Minibinder design against a DUF305 domain-containing protein

The target was a DUF305 domain-containing protein from Pseudanabaena sp. lw0831.

Target sequence: MHMAMDLGAADANFDLRFIDAMIPHHQGALDMAKDAKGKSQRPEMQKLADEIIKAQTKEISDLQAWRKQWYPSASNMPMAHNAQMGHMMEMTPDQMKGMMMSQDLGAKDAEFDLRFINAMIPHHEGAVLMAQDASTKSTHPEIKKLSQDIISSQKAEIKQMQEWRKAWYKK

Starting binder sequence: MREPTFSELAERLRRAMIRLIRRPSEEALRALRRAYRRLERFIRRNPSVDPSEAMGYFMQYRVVERALRRLLE

This is the structural model for those sequences.
């Protein structure tokens, strides 16, 4: 049984579901990138963390503004479709934790960057999956454009992290 | 004989993911797969629990399991 990453039907609320999934997901990446700023000993990783913080902070801001513009009657709390109730409902704390995917990466040590890479690659893959879903289902050009940017930039970052993991840790 | 709650099973899954991420091993990967199956089975047996409760966890499982399985190959 597949409970695949799928934000549901291409309906009027698709972009609300996308926004409300992507914002906490981005916050998880920000948390890990900020952790890396304090713990990574490699200039290359410090630079990537800065780029993630900058890009994803701006993307959260854009998503919040579009949410307010397109869904002014929606709750201020992130929403998810509840099949049993047949409508959108506020996300529970467990749903928020699941969407964030933020990981406690442990101590400042020589393997910190390995743990960061091991966490951030799948985290980026989750964002790419959501963006791919939005590319075909979204009705707002702004979301389609953002999705193209996420796919392009985060796939490039995945490749870079894979190269670093191999070079630095032979993994 | 108390059955675990959704939140307890979700937390076990989350912990299994972080253990695999921090220290990749075949044992940690198998533990992750078991935690996923327990949560998935719980949802099937408890129709009062809406599947959207687990959407993020299952997305996270899918991408983590795949990435770390490939790393361990």
């Amino acid at each position: 049984m597949h409970m695949a990453m799928d934000l549901g039907a291409a309906d009027a609320n698709f972009d609300l579901r996308f926004i409300d999934a992507m914002i906490p997901h981005h916050q998880g990446a920000l948390d890990m990138a900020k952790d890396a700023k304090g713990k990574s000993q490699r200039p290359e990783m410090q630079k990537l963390a800065d780029e993630i913080i900058k890009a994803q902070t701006k993307e959260i801001s854009d998503l919040q503004a579009w949410r307010k513009q397109w869904y002014p009657s929606a709750s201020n709390m992130p929403m998810a479709h509840n099949a049993q109730m047949g409508h959108m409902m506020e996300m529970t704390p467990d749903q928020m934790k699941g969407m964030m995917m933020s990981q406690d990466l442990g101590a400042k040590d020589a393997e910190f960057d390995l743990r960061f890479i091991n966490a951030m690659i799948p985290h980026h893959e989750g964002a790419v999956l959501m963006a791919q879903d939005a590319s075909t289902k979204s009705t707002h050009p702004e979301i389609k454009k953002l999705s193209q940017d996420i796919i392009s930039s985060q796939k490039a970052e995945i490749k870079q992290m894979q190269e670093w993991r191999k070079a630095w840790y032979k993994k | 004989m108390r059955e675990p709650t959704f939140s307890e099973l979700a937390e076990r899954l989350r912990r299994a993911m972080i253990r695999l991420i921090r220290r990749p091993s075949e044992e940690a990967l198998r533990a992750l797969r078991r935690a996923y199956r327990r949560l998935e089975r719980f949802i099937r047996r408890n129709p009062s629990v809406d599947p959207s409760e687990a959407m993020g966890y299952f997305m996270q499982y899918r991408v983590v399991e795949r990435a770390l399985r490939r790393l361990l190959e």

All structures and binding outcomes here were predicted by computation, and none was measured.

The first trial, R14K/F58I, ranked far below the starting design, the initial incumbent, for predicted binding. Neither arginine nor lysine at binder position 14 held a target contact. Phe58, in binder helix 3, had rested against target Met3, a contact the smaller isoleucine did not keep. The binder shifted and its Met55 left target Leu7, suggesting that the ring had helped seat the helix.

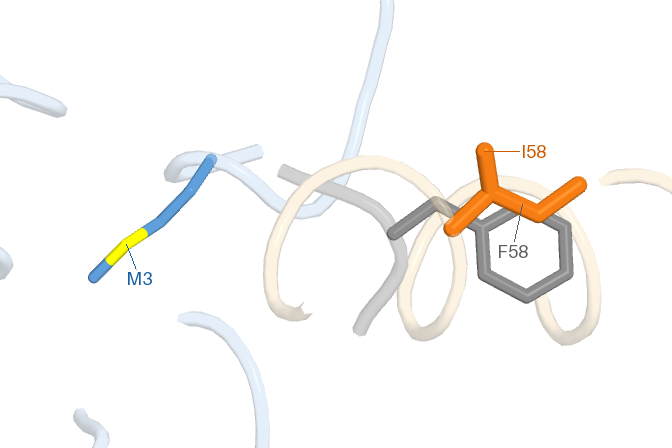
F58I beside target Met3, with the old side chain in gray, the new one in orange and target residues in blue. In every panel, a dashed line is a polar contact in that particular model; the text follows the consensus of the predictions, so the two can differ.

D50I/M59F/V63Y likely disfavored complex formation strongly. Asp50, in the binder loop before helix 3, had hydrogen-bonded to the backbone of target Ala83 and Gln84, which an isoleucine side chain cannot do. In helix 3, Met59 had lain against target Gly126 and Met130, and Val63 against Pro122 and Glu125. Rings may have crowded these sites, but the variant could not be placed reliably.

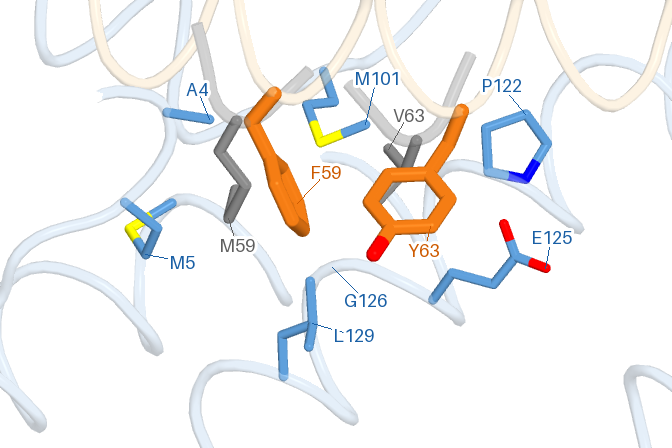
M59F and V63Y with target Ala4, Met5, Met101, Pro122, Glu125, Gly126 and Leu129.

The predicted effect of E40D/Y57I/L68A was much weaker binding, and no dependable pose emerged. Binder Glu40 and Leu68 had only grazed target Met1 and Asn118, respectively. Tyr57, in helix 3, had covered target Asp94, Lys97 and Gly98 and hydrogen-bonded to the Asp94 backbone. Isoleucine has neither a ring nor a side-chain donor, making that mutation the main suspect.

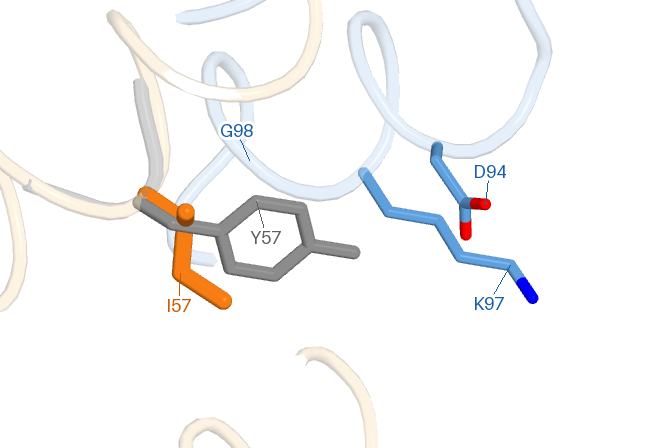
Y57I with target Asp94, Lys97 and Gly98, the variant overlaid on the earlier pose.

The interface of S48V/Y57M/L71K was predicted to be far worse than the incumbent's. The binder docked differently, with Met57 meeting target Gln27 instead of the Asp94 patch. Loop position 48 lost its backbone hydrogen bond to target Gln84, and position 71, near the end of helix 3, left target Arg165 and Lys171. Lysine plausibly suited those positively charged neighbors poorly.

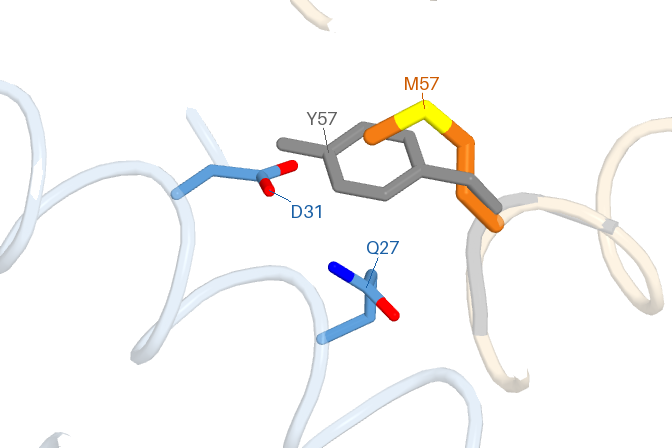
Y57M with target Gln27 and Asp31, the old binder overlaid on the new pose.

The D50G/G56E/L68M variant showed greatly reduced predicted binding, with no trustworthy placement. Glycine removed the side chain through which binder Asp50 had gripped the target backbone. Binder Gly56 had just brushed target Gly98 and Met99, where glutamate may have lacked room. Leu68 had been peripheral, offering little to explain the result.

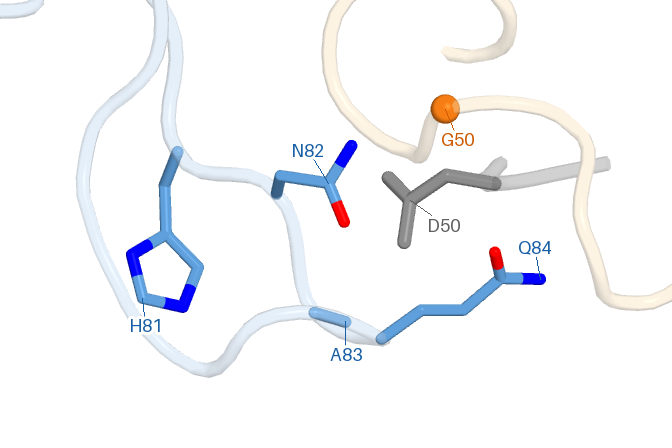
D50G with target His81, Asn82, Ala83 and Gln84, the variant overlaid on the earlier pose.

Benchmarked against the incumbent, I21Y/D50T ranked much lower for predicted binding, and its pose was unresolved. Ile21, in binder helix 1, had nestled among target Gln103, Asn118 and Ala119, a space perhaps too tight for tyrosine. Threonine kept position 50 polar but lacked aspartate's carboxylate for accepting backbone hydrogen bonds. Either mutation could have been responsible.

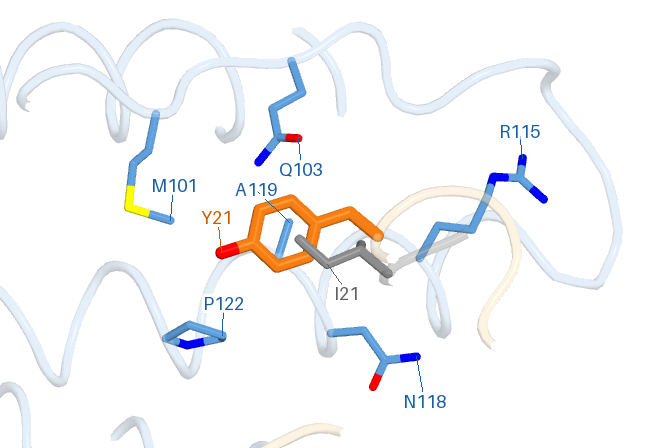
I21Y with target Met101, Gln103, Arg115, Asn118, Ala119 and Pro122.

I21P/G56N was predicted to disfavor complex formation heavily. The binder took another pose, in which neither new residue held a target contact. Besides its packing, binder Ile21 had made a backbone hydrogen bond to target Asn118, and proline may have distorted the helix supporting both. Asparagine also added bulk where Gly56 had approached the target.

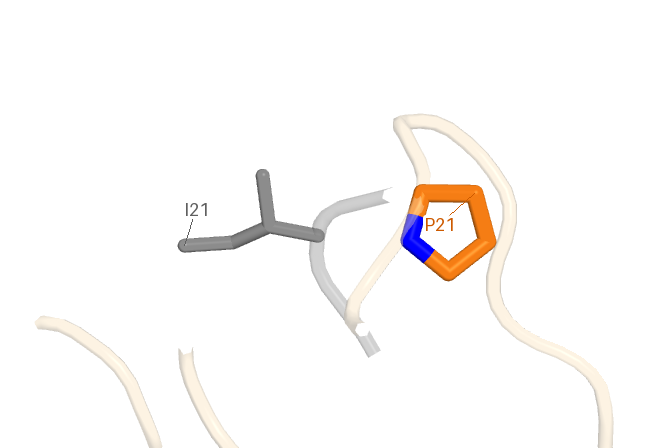
I21P, with the old binder overlaid on the new pose and no target residue near enough to draw.

The predicted effect of Y57W/L71Y was stronger binding, and this variant became the incumbent. Binder Trp57 kept the hydrogen bond to the target Asp94 backbone and lay over Lys97 and Gly98. Like tyrosine, tryptophan combines a donor with a flat face, which suits the surface a glycine leaves exposed. Binder Tyr71 retained the contacts with target Arg165 and Lys171, whose positive charges can pair well with a ring. Binder Val63 also gained contact with target Met101. The two mutations' contributions were not separated.

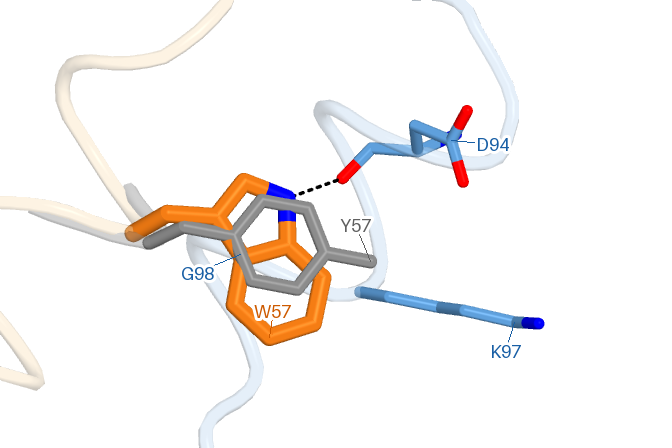
Y57W with target Asp94, Lys97 and Gly98.

For V49L/P51Y/S52L, the predicted interface was much poorer than the incumbent's, and no reliable complex formed in the model. Binder Val49 had bonded through its backbone to target Gln84, while Pro51 had lightly touched Met3 and Gln84. Ser52, at the start of helix 3, had hydrogen-bonded to the target His81 backbone. Losing that hydroxyl while enlarging all three residues probably upset a close fit.

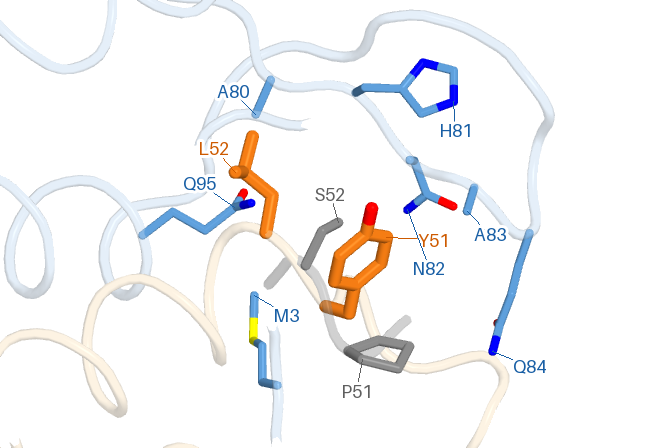
S52L and P51Y with target Met3, Ala80 to Gln84 and Gln95, the variant overlaid on the earlier pose.

The V49N/S52T/A54R variant showed sharply reduced binding in the prediction. Binder Thr52 touched target Ala80 instead of bonding to His81, so a hydroxyl alone was apparently insufficient in this combination. Binder positions 47, 49 and 50 all lost contacts with target Gln84, and Ile18 left Gln103. Position 54 engaged nothing before or after. New contacts with target Met5 and Leu114 evidently did not compensate.

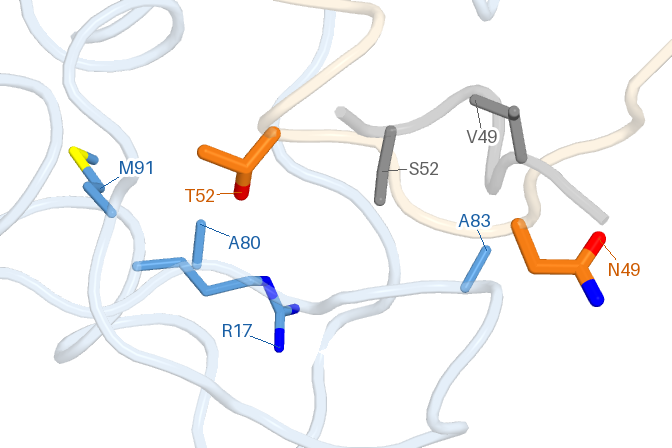
S52T and V49N with target Arg17, Ala80, Ala83 and Met91, the old binder overlaid on the new pose.

Set against the incumbent, M55L/W57F/R62P ranked far lower for predicted binding and gave no credible pose. In binder helix 3, Met55 had contacted target Leu7 and Met99, and Arg62 had lain along Met5 and Leu129. Phenylalanine kept a ring at 57 but could not donate to the target Asp94 backbone. A mid-helix proline could also have explained the loss by itself.

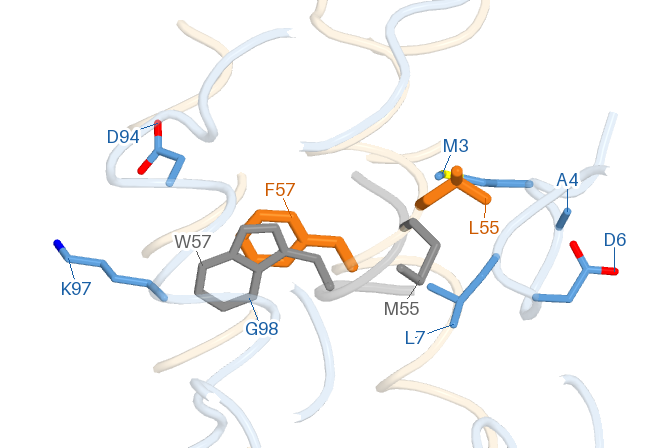
M55L and W57F with target Met3, Ala4, Asp6, Leu7, Asp94, Lys97 and Gly98, the variant overlaid on the earlier pose.

M59L/R62Y likely disfavored complex formation by a wide margin. Binder Leu59 stayed on target Gly126 but exchanged Met130 for Met5, while Tyr62 kept Leu129 and exchanged Met5 for Met3. Binder Met55 picked up target Met5, and Ile18 lost Gln103. Long, flexible side chains may fit this methionine-rich surface better, though these modest changes hardly explained so large a drop.

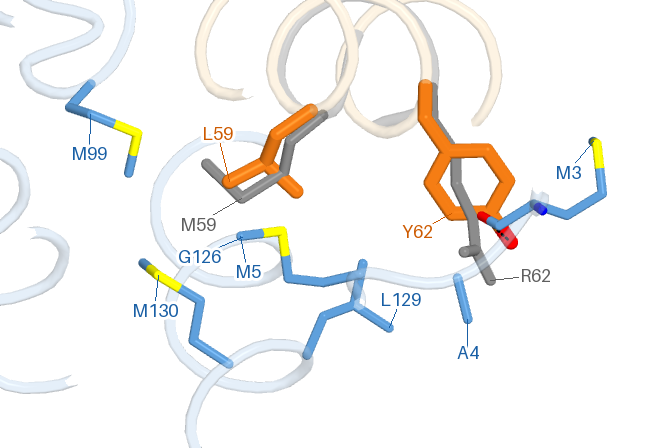
M59L and R62Y with target Met3, Ala4, Met5, Met99, Gly126, Leu129 and Met130.

M55E/W57Y was predicted to give weaker binding. Binder Glu55 gave up methionine's hydrophobic contacts with target Leu7 and Met99 and only skimmed Met5 and Asp6, whose like charge may have been unwelcome. The restored Tyr57 hydrogen-bonded to target Asp94 rather than its backbone and lost Lys97. Binder Asp50 and Glu53 gained hydrogen bonds to target Asn82 and Thr92, respectively, without rescuing the variant.

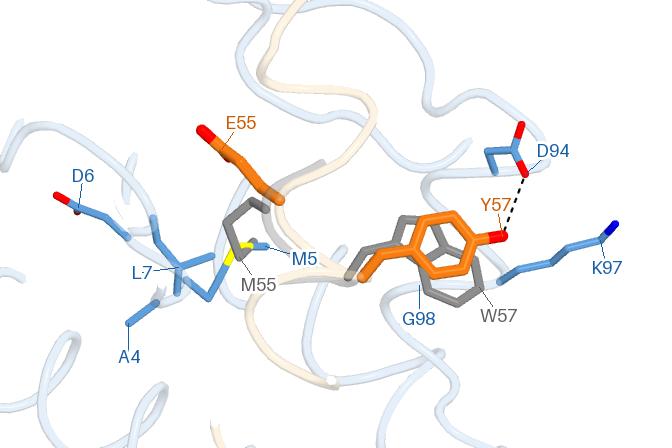
W57Y and M55E with target Ala4, Met5, Asp6, Leu7, Asp94, Lys97 and Gly98.

The modelled interface of F6R/A67M was worse than the incumbent's. In binder helix 1, Arg6 replaced phenylalanine's packing against target Asp94 with a salt bridge, while neighboring Ser7 lost its hydrogen bond to that residue. In helix 3, Met67 extended alanine's contact with target Pro122 to Ile121 and Glu125. Binder Trp57 and Glu53 gained contacts too, so the contacts did not readily account for the decline.

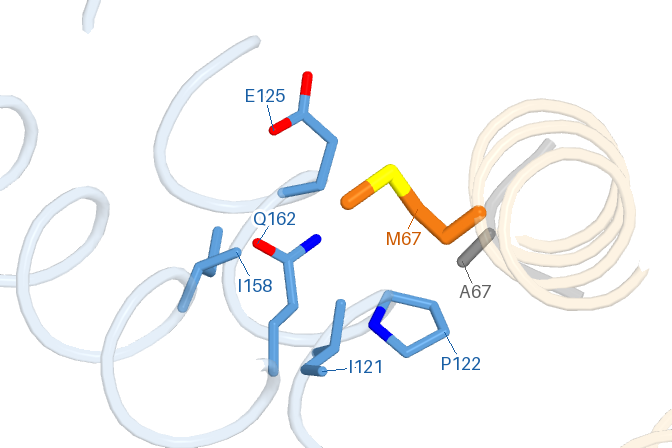
A67M with target Ile121, Pro122, Glu125, Ile158 and Gln162.

The W57Q/R62F variant showed much reduced computed binding. Binder Gln57 held no steady contact, suggesting that a donor without a ring could not occupy the Asp94 patch. Phe62 met target Met3 instead of Met5 and Leu129. Binder Asp50 and Gln60 also lost hydrogen bonds to the backbone of target Gln84 and Lys97, respectively.

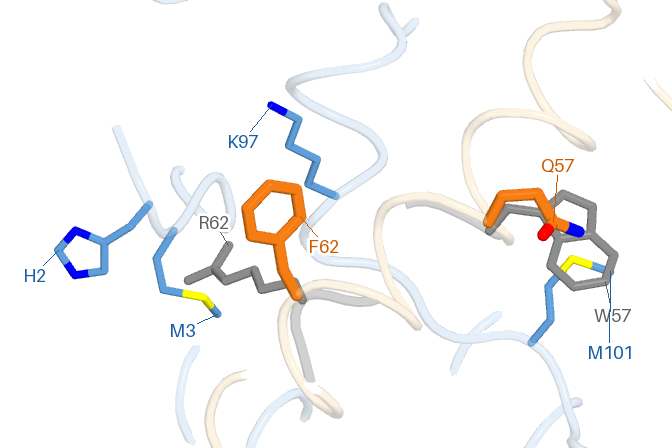
R62F and W57Q with target His2, Met3, Lys97 and Met101, the old binder overlaid on the new pose.

Compared with the incumbent, M55F/G56S ranked far lower for predicted binding. The binder shifted, with Phe55 against target Asp6 rather than Leu7 and Met99, and Ser56 bonded to the Met3 backbone. Binder Phe6 and Ser7 left target Asp94, while Arg22 lost its salt bridge to Asp104 and sat near the like-charged Arg115. Extra bulk on helix 3 may thus have displaced helix 1 as well.

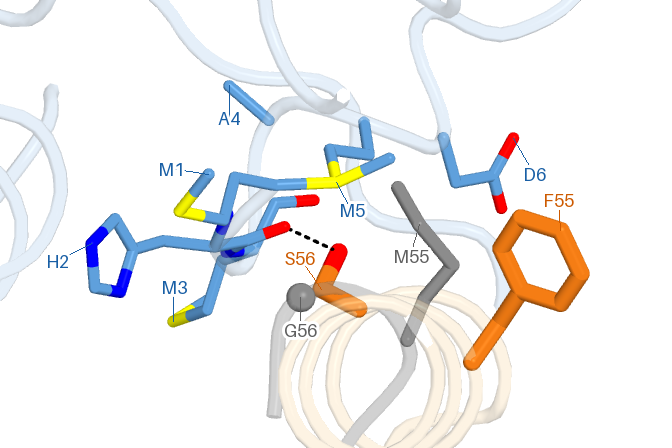
G56S and M55F with target Met1 to Asp6, the old binder overlaid on the new pose.

I18T/I43V/A67S likely favored complex formation, and the variant replaced the incumbent. In binder helix 1, Thr18 turned isoleucine's packing against target Gln103 into a hydrogen bond, a sensible match for a polar amide. Ser67 remained small and kept the contact with target Pro122. Position 43, in helix 2, held no target contact either way. The new bond was a plausible cause, but no mutation was tested alone.

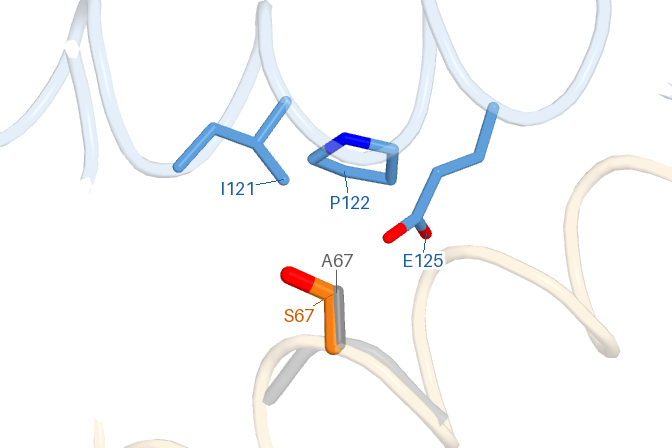
A67S with target Ile121, Pro122 and Glu125.

That variant was the best overall, carrying I18T/I43V/Y57W/A67S/L71Y. Its predicted binding was far better than the starting design's, and its interface was modelled with confidence.

Final binder sequence: MREPTFSELAERLRRAMTRLIRRPSEEALRALRRAYRRLERFVRRNPSVDPSEAMGWFMQYRVVERSLRRYLE

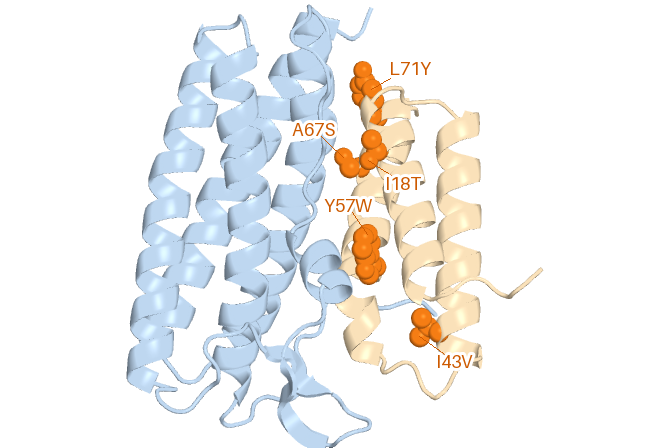
The final complex, with the target in pale blue, the binder in pale orange and side chains changed from the start as orange spheres.

Since mutations always came in groups, preferences at single positions remained inferences. In binder helix 3, the predictions favored an aromatic hydrogen-bond donor at 57, tryptophan in the best design, over target Asp94, Lys97 and Gly98. They also favored flexible methionines at 55 and 59 against the target's Met5, Leu7 and Met130 surface, Phe58 and Arg62 alongside them, compact residues at 63 and 67 against target Pro122, and tyrosine at 71 beside target Arg165.

Elsewhere on the binder, the predictions favored Asp50 and Ser52 bonding to the target backbone between His81 and Gln84. Helix 1 contributed Phe6 and Ser7 at target Asp94, a small polar residue at 18 for Gln103, aliphatic Ile21 against Asn118 and Ala119, and positively charged Arg22 opposite Asp104. The changes to avoid, on these predictions, were prolines within the contacting helices, any side chain on Gly56, a charge at 55, remodelling of residues 48 to 52, and loss of either the ring or the donor at 57.